The target was Trypsin-6 from Mirini, possibly a single domain of it: MIFCTTLITSFLLASFVQGGDPVSTIPIKRAPYKILIVQRFNKTQVIGTGAILNSQWVITTASTIIKFKSKPHSLMIRSGSGTYNQGGGLHEVDKIVIHSDFHEASSNQHLGKGNLALLKIFFSFHPSLTVAQIPTPHHVTTENTTAHIVAWPIVSGKNTKALKVESTRTVNWEKCQELYSSKTTLDITTLCTQKLSMKAQEGNALISRAKLIGLLISPNSLKMEFGVDVYVDTASYKLWIDEIIAGS

The starting design was a 67-residue minibinder: SYADLSPERREDFESRFRGAGVEEALAFFADPENRRRISPERVEFGDLLLSDPALLERVRAAQAAEE

Predicted starting complex, target first:
């Protein structure tokens, strides 16, 4: 009995080790803020991903939805599903608000600047164990902070069906900018983590202390080259986010 | 009518209420002015919602079970 307890304790402690930890499958109830953005008339075609901010608003990256900015009604939000292309509930998108600093033509030259968008659904979310909002932080997240990413990874060119989580840690922004400087300029409103082992598309949620601290934006080729991932820092846009979602 | 919809169209309709504010939708579609201010697709949605009390009760029950 004592030896079994000791082995269980040692195993659990090893399971909390950080730095490229194994990717784990989680149910949607462990991340009820996660959503998918789908085509209205082909609901298995996923456009992107994001998170619920309040009863009527979700957040994603501007680059995910820029092609749809004049046709919001062509999109729906899938909530309450940990499965990439099915299940849950579907919510009609009523409007799209893109941050005015985002310019698609220059987004590769100045990575992360204004790269976020807010989507309003027509009828409010009904909260449950599988559908819930997540707050954004008031302050930028400092380096060396434990975080985790919740995503549908890409394997062999396809998103996996299961929702996954991976632990990571924030890194110094100036170091991150130095690494990227040969290819692009990181906007001051970005944050960085140790490189994720999973390949994930942009818009996937970075969480720390139960808050949405970032949205993934780094291209896979650049993270493989430089060993860090880059995110839009939601705290840097908090005033803009709060103004838009409160005015609904 | 709901009974005439294909299984895919029924699932489409029902999925719109999983995790959504059905009472908010009912209040919205009860006002004839709101029906004139929205797209034909949303009018069809409203018509199905308002025209079938048994469907509405199924949606309400599904929401209560998830709470």
């Amino acid at each position: 009995m004592i030896f079994c307890t000791t082995l269980i304790t040692s195993f659990l402690l090893a399971s909390f080790v950080q730095g490229g930890d194994p990717v784990s499958t989680i149910p949607i109830k462990r991340a009820p803020y996660k959503i998918l953005i789908v085509q209205r008339f082909n609901k298995t075609q996923v456009i992107g991903t994001g998170a619920i901010l309040n009863s009527q608003w979700v957040i994603t990256t501007a680059s995910t939805i820029i092609k749809f900015k004049s046709k919001p009604h062509s999109l729906m939000i899938r909530s309450g599903s940990g499965t990439y292309n099915q299940g849950g509930g579907l919510h009609e998108v009523d409007k799209i608000v893109i941050h005015s600093d985002f310019h698609e033509a220059s987004s590769n030259q100045h990575l992360g600047k204004g790269n976020l968008a807010l989507l309003k659904i027509f009828f409010s979310f009904h909260p449950s164990l599988t559908v819930a909002q997540i707050p954004t932080p008031h302050h930028v997240t400092t380096e060396n902070t434990t975080a985790h990413i919740v995503a549908w990874p890409i394997v062999s060119g396809k998103n996996t069906k299961a929702l996954k989580v991976e632990s990571t840690r924030t890194v110094n922004w100036e170091k991150c900018q130095e690494l990227y400087s040969s290819k692009t300029t990181l906007d001051i409103t970005t944050l960085c983590t140790q490189k994720l082992s999973m390949k994930a598309q942009e818009g996937n949620a970075l969480i720390s202390r139960a808050k949405l601290i970032g949205l993934l934006i780094s291209p896979n080729s650049l993270k493989m080259e430089f060993g860090v991932d880059v995110y839009v820092d939601t705290a840097s846009y908090k005033l803009w986010i709060d103004e838009i979602i409160a005015g609904s | 009518s709901y009974a005439d919809l294909s299984p895919e169209r029924r699932e489409d309709f029902e999925s719109r209420f999983r995790g959504a504010g059905v009472e908010e939708a009912l209040a919205f579609f009860a006002d004839p002015e709101n029906r004139r201010r929205i797209s034909p697709e949303r009018v069809e949605f409203g018509d199905l919602l308002l025209s079938d009390p048994a469907l509405l009760e199924r949606v309400r029950a599904a929401q209560a079970a998830e709470e």

The site on the target combined strand residues, notably Met76 and the run from Gly89 to Glu92, with loops carrying Arg40, Lys43, Gly88 and the stretch from Phe122 to His126. The binder's first helix lay by target Leu90 and Lys43, and the following loop made backbone hydrogen bonds to target Ser124 and His126. Its second and fourth helices gathered around target Phe122 and Phe123. Every structure and every effect on binding described here came from computation, not experiment.

The first step, Ala20Tyr + Arg42Leu + Gln63His, was predicted to boost binding greatly. In the loop after the first helix, Ala20 had only grazed the target, whereas tyrosine lay against target His91 and Phe123 and hydrogen-bonded to the backbone of Glu92. In the fourth helix, Arg42 had formed salt bridges with target Glu92 and Asp94. Leucine gave these up, resting against Glu92 and offering a nonpolar surface to Phe123, while binder Arg37 took over the pairing with Asp94. His63, in the fifth helix, sat more closely against target His126 than glutamine had. The gain could not be assigned to any single replacement, and all three entered the running best.

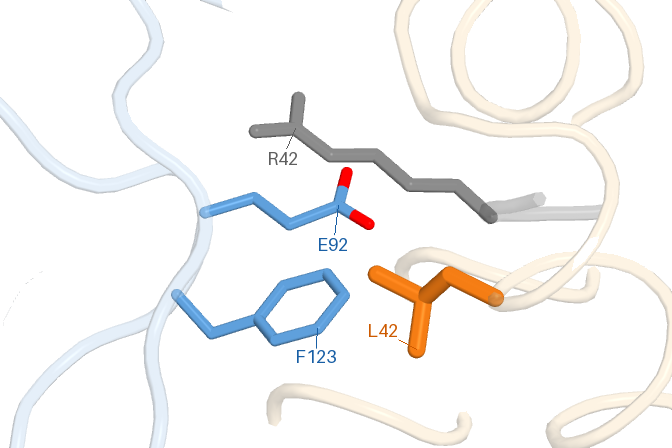
Arg42Leu beside target Glu92 and Phe123, with the old binder laid onto the new pose, the old side chain gray, the new one orange and target residues blue. Here and below, any dashes link polar atoms that lie close in one sampled model; the discussion ignores those that don't recur across predictions.

Next, Tyr20Gly left predicted binding essentially unchanged. Removing the side chain cost the contacts with target His91, Phe123 and Glu92, leaving only a faint approach to Ser124 and His126. The tyrosine therefore seemed to contribute little on balance, perhaps because fitting its ring cost about as much as its contacts returned. The running best kept Tyr20.

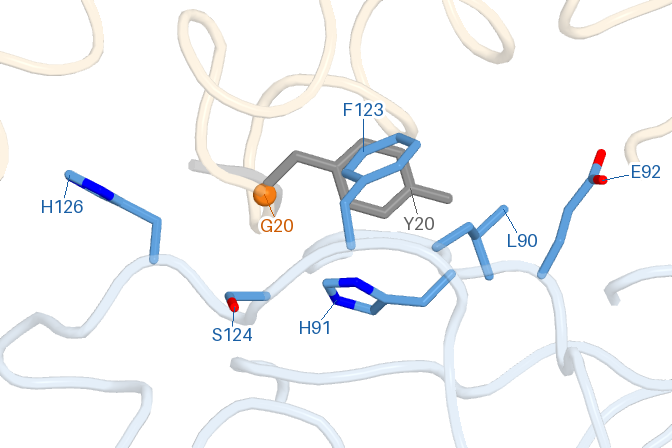
Tyr20Gly with target Leu90, His91, Glu92, Phe123, Ser124 and His126.

With Tyr20Thr, predicted binding was stronger. Threonine lost the hydrogen bond to the backbone of target Glu92, but made one to His91 and still touched Phe123. Its hydroxyl and methyl groups suit a spot bordered by a polar ring and a nonpolar one, and it plausibly served both without tyrosine's bulk. Thr20 was carried forward.

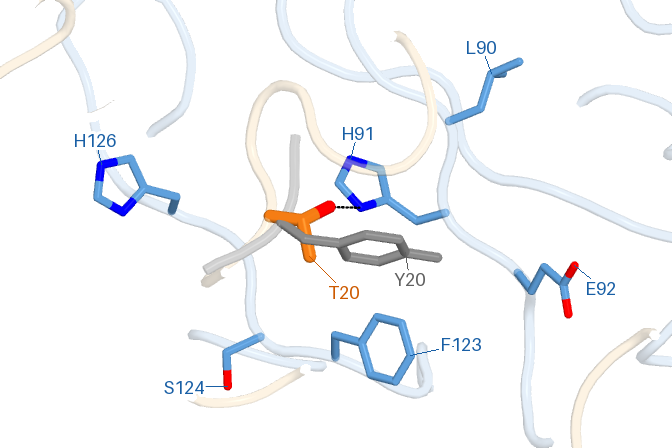
Tyr20Thr with target Leu90, His91, Glu92, Phe123, Ser124 and His126.

Glu24Leu was expected to hurt badly. From the second helix, the glutamate had lain against target Phe123 and Ser124 and hydrogen-bonded to the serine, including its backbone. The leucine variant could not be placed on the target with confidence, so its contacts were unknown. A branched, nonpolar side chain may have been a poor match for this polar edge of the site. Glu24 stayed.

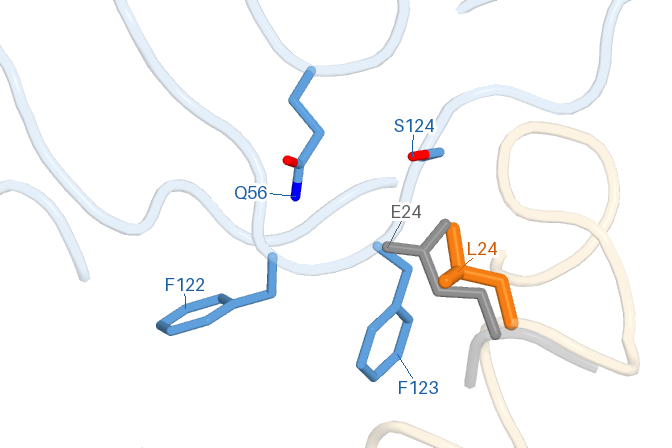
Glu24Leu, with the variant laid onto the earlier design's pose, near target Gln56, Phe122, Phe123 and Ser124.

The combination Asp12Phe + Ser15Ala + Thr20Tyr was predicted to diminish binding sharply. Beforehand, Asp12 in the first helix had been loosely near target Lys43, Ser15 had met target Leu90 through packing and a backbone hydrogen bond, and Thr20 had engaged His91 and Phe123. No reliable arrangement emerged for the variant, so contacts could not explain the loss or divide it among the replacements. None was kept.

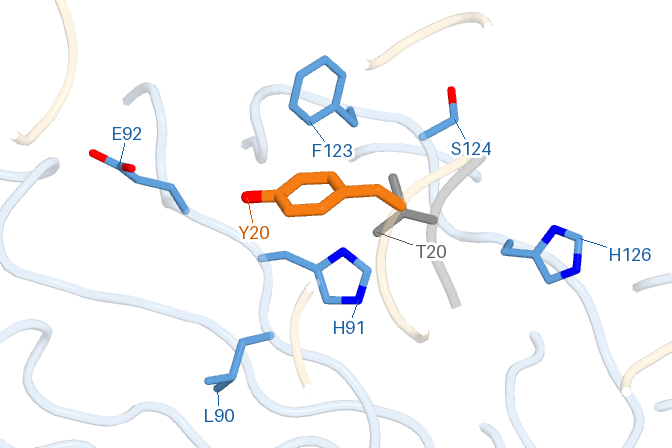
Thr20Tyr with target Leu90, His91, Glu92, Phe123, Ser124 and His126.

Predicted binding was weaker after Ala25Ser. Both residues touched target Phe123 from the second helix, so the difference probably lay in the character of the contact. Serine brings a hydroxyl that favors water or a hydrogen-bond partner over a phenyl ring, and it also supports a helix less well than alanine. The running best retained Ala25.

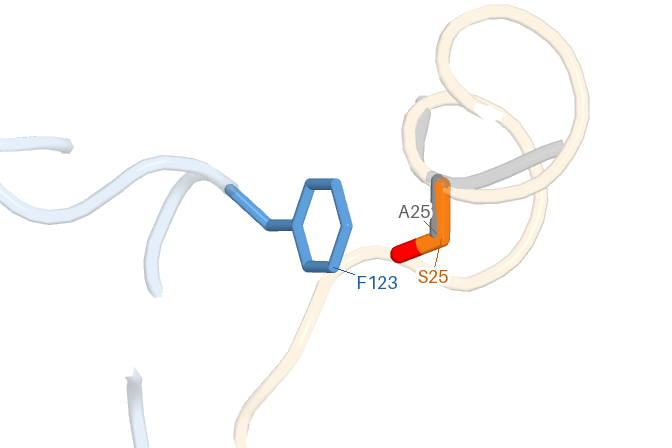
Ala25Ser beside target Phe123.

A step confined to the first helix, Asp12Phe + Ser15Ala + Arg16Phe, gave much weaker predicted binding. Phe12 spread over target Lys43, Met76 and Leu90, and Ala15 preserved the contacts with Leu90, as expected for a hydrogen bond made by the backbone. Phe16 reached target Phe123 but abandoned the arginine's contact with Met76 and its salt bridge to Glu92. Elsewhere, binder Gly21 lost its backbone hydrogen bond to target Ser124, and binder Glu41 its salt bridge to target Arg40. The added rings may have shifted the binder at the expense of these polar links, though no one replacement could be blamed. The set was discarded.

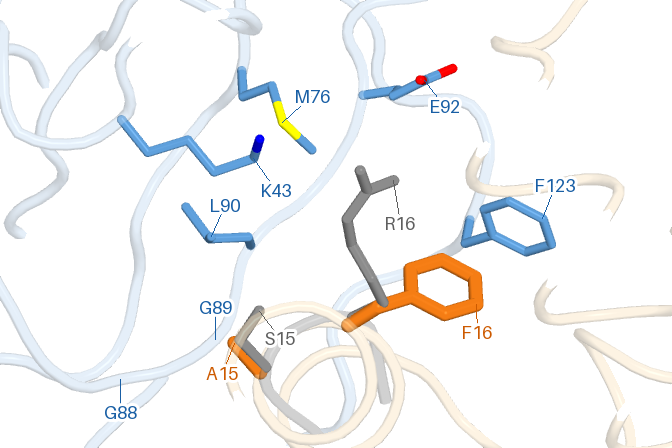
Ser15Ala and Arg16Phe with target Lys43, Met76, Gly88, Gly89, Leu90, Glu92 and Phe123.

Gly21Asn was expected to help. This loop position kept its backbone hydrogen bond to target Ser124, and the new side chain added contact with the same residue. Binder His63 also gained a hydrogen bond to target His126. Asparagine tolerates many of the turn conformations that glycine adopts, so it may have preserved the loop's shape while covering more of the target. Asn21 joined the running best.

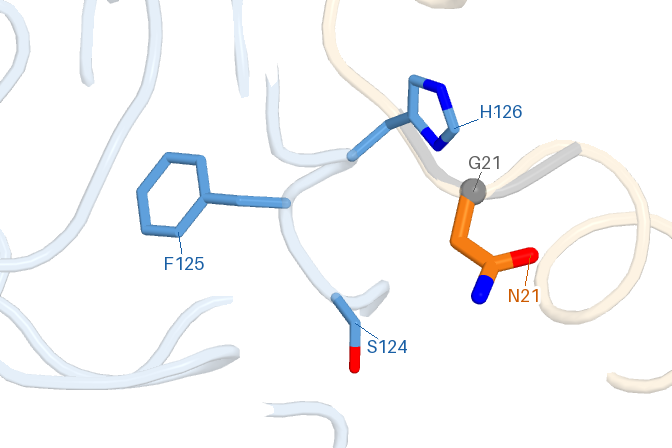
Gly21Asn with target Ser124, Phe125 and His126.

Thr20Tyr, now made alone beside Asn21, was predicted to diminish binding substantially. The tyrosine looked well connected, touching target His91 and Phe123 and hydrogen-bonding to Glu92, while the backbone of binder Gly19 picked up His91. However, binder Arg37 lost its salt bridge to target Asp94, and binder Ser39 lost both its contact with target Arg40 and its backbone hydrogen bond to Glu92. Tyrosine had coexisted with the Asp94 and Glu92 links in the first step, so the ring may have been harder to accommodate next to Asn21. Thr20 remained.

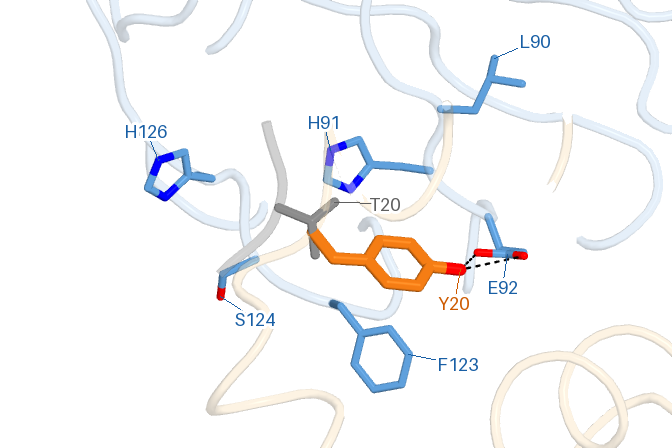
Thr20Tyr with target Leu90, His91, Glu92, Phe123, Ser124 and His126.

Glu24Arg made no appreciable difference to predicted binding. Arginine only brushed target Ser124, giving up the glutamate's hydrogen bonds and its contact with Phe123, and binder Asp12 lost a salt bridge to target Lys43. Those interactions were apparently dispensable, so lost hydrogen bonds alone could not account for the earlier leucine result. A long, polar side chain able to turn toward water may have been what mattered. The running best kept Glu24.

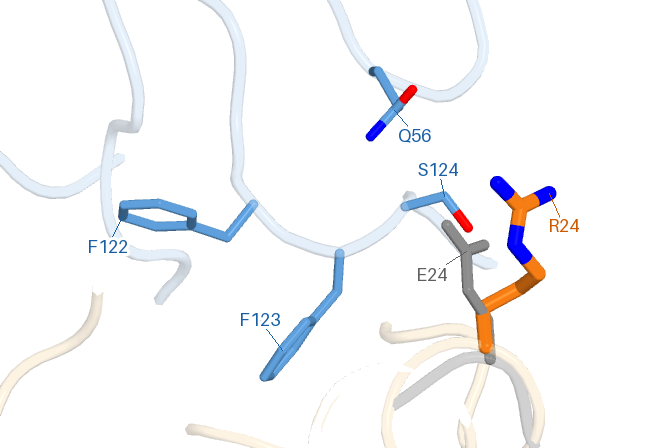
Glu24Arg near target Gln56, Phe122, Phe123 and Ser124.

Together, Arg18Lys + Phe28Leu + Glu67Tyr were expected to hurt. In the loop, Arg18 had lain against target Gly88 and hydrogen-bonded to its backbone, whereas lysine hardly reached it. In the second helix, Phe28 had spanned target Phe122 and Phe123, but leucine met only Phe123. Tyr67, at the chain's end, maintained the hydrogen bond and packing with target His126. Binder Glu24 also drew back from Phe123 and Ser124. Thinner coverage of the aromatic pair was a plausible cause, though unproven with three simultaneous changes, and none was adopted.

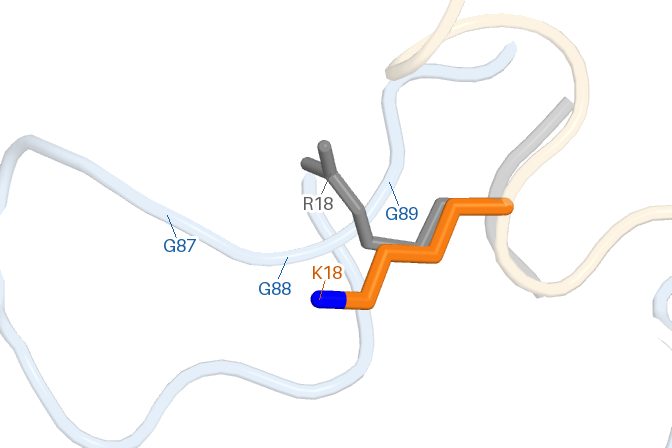
Arg18Lys with target Gly87, Gly88 and Gly89.

After Arg18Gln, predicted binding was about the same. Glutamine rested against target Gly88 and Gly89 without the arginine's hydrogen bond, and binder His63 lost its hydrogen bond to target His126. Neither a positive charge nor a bond to Gly88 appeared necessary at position 18, which hinted, without proof, that the previous loss arose elsewhere. Arg18 was left in place.

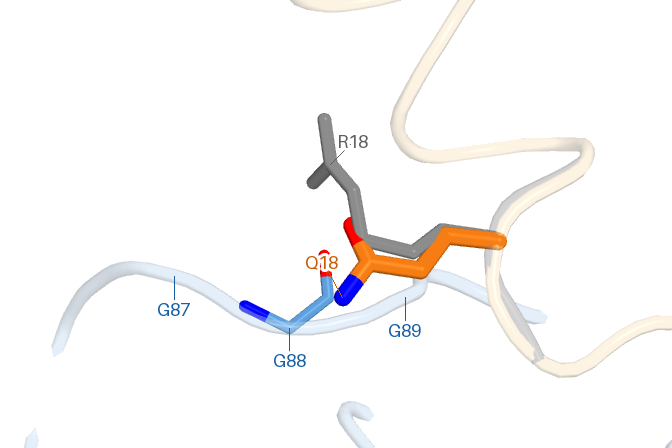
Arg18Gln with target Gly87, Gly88 and Gly89.

Arg16Leu was predicted to diminish binding. The arginine sat close to the like charge of target Lys43, but it also lay along Met76 and formed a salt bridge with Glu92. Leucine removed the possible repulsion and touched target Leu90, yet lost both favorable contacts. Despite some new contacts nearby, binder Thr20 also lost its hydrogen bond to target His91. Arginine's reach and charge seemed to outweigh its awkward neighbor, consistent with the earlier set containing Phe16, and it stayed.

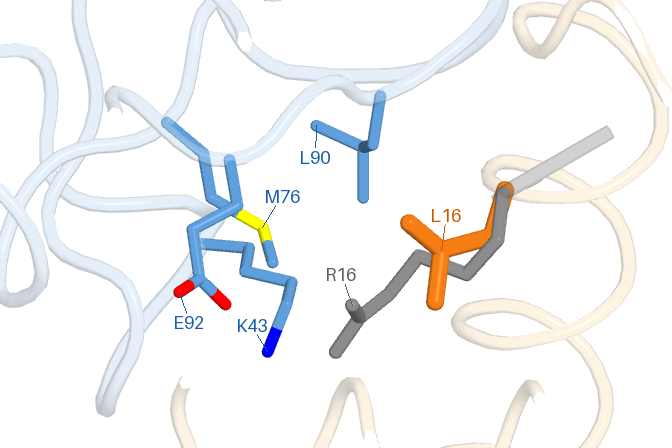
Arg16Leu with target Lys43, Met76, Leu90 and Glu92.

Predicted binding became far weaker with Glu41Pro. The glutamate, early in the fourth helix, had formed a salt bridge with target Arg40, which proline scarcely contacted. Proline also restricts the backbone and lacks an amide hydrogen, so it may have disturbed the helix carrying binder Leu42. This step could not separate lost charge from altered shape. Glu41 was retained.

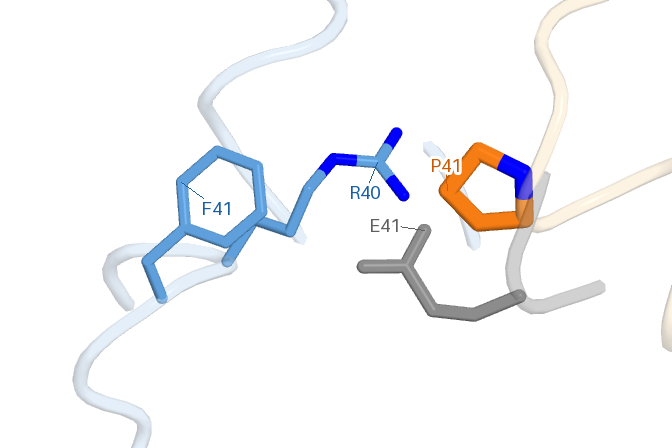
Glu41Pro with target Arg40 and Phe41.

The charge reversal Asp12Arg was expected neither to help nor to hurt. The salt bridge to target Lys43 disappeared, and the arginine found no lasting partner. Contact with target Leu90 passed from binder Ser15 to Arg16. Exposed salt bridges often contribute little because water competes for both charges, which may have been the case here. The running best kept Asp12.

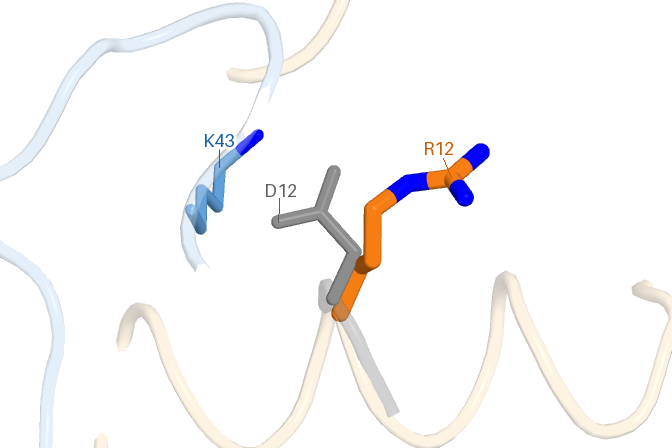
Asp12Arg near target Lys43.

Ala25Val was expected to hurt. Valine still touched target Phe123, but binder Phe29 no longer did, and the links from binder Arg37 to target Asp94 and from binder His63 to target His126 were lost. The branched side chain may have crowded a close fit. Like serine, valine also favors helices less than alanine does, offering a shared explanation for both results. Ala25 stayed.

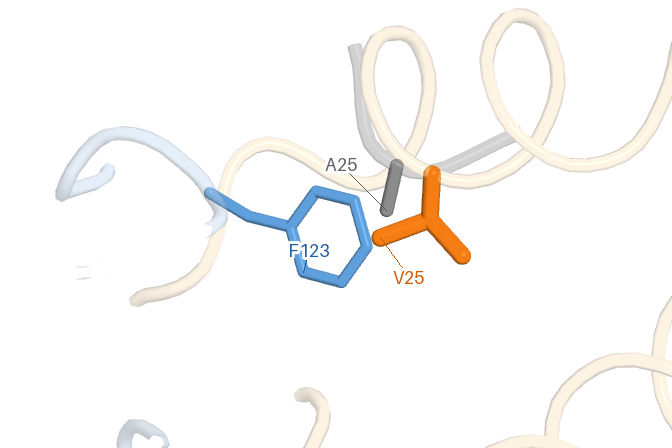
Ala25Val beside target Phe123.

The best design overall was the one reached with Gly21Asn, carrying Ala20Thr + Gly21Asn + Arg42Leu + Gln63His relative to the start. Its modelled interface was confident, and its predicted binding was far stronger than the starting design's.

Its sequence was: SYADLSPERREDFESRFRGTNVEEALAFFADPENRRRISPELVEFGDLLLSDPALLERVRAAHAAEE

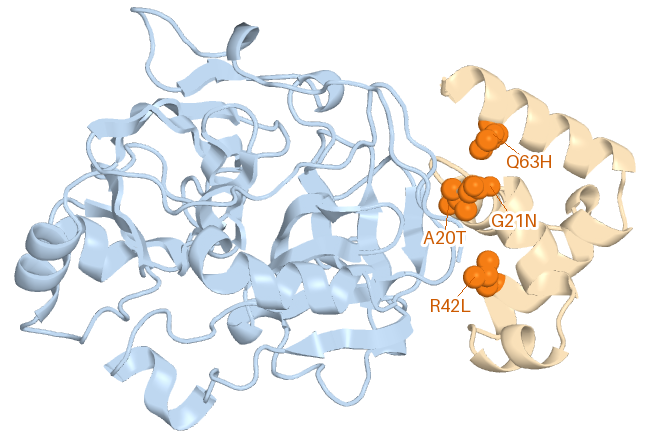
The whole final complex, with the target pale blue, the binder pale orange and the side chains that differ from the start as orange spheres.

For this target, the predictions favored a close nonpolar cradle around Phe123, built from binder Ala25, Phe28, Phe29 and Leu42, with Phe28 also covering target Phe122. Alanine was the preferred residue at position 25, while the other three were never changed alone. In the binder's loop, the predictions favored small, polar side chains: threonine at 20, between target His91 and Phe123, and asparagine at 21, against Ser124. Around this core they favored arginine at 16, reaching target Met76 and Glu92, and glutamate at 41, facing target Arg40. Binder Arg37 paired with target Asp94 and His63 met target His126, though their individual worth was not established.

There was more freedom at binder position 12, which accepted either charge, at 18, which accepted glutamine, and at 24, which accepted a long polar side chain of either charge. The predictions argued against leucine at 16 or 24, serine or valine at 25, proline at 41, tyrosine at 20 (especially beside Asn21), and the combinations that put phenylalanine into the first helix.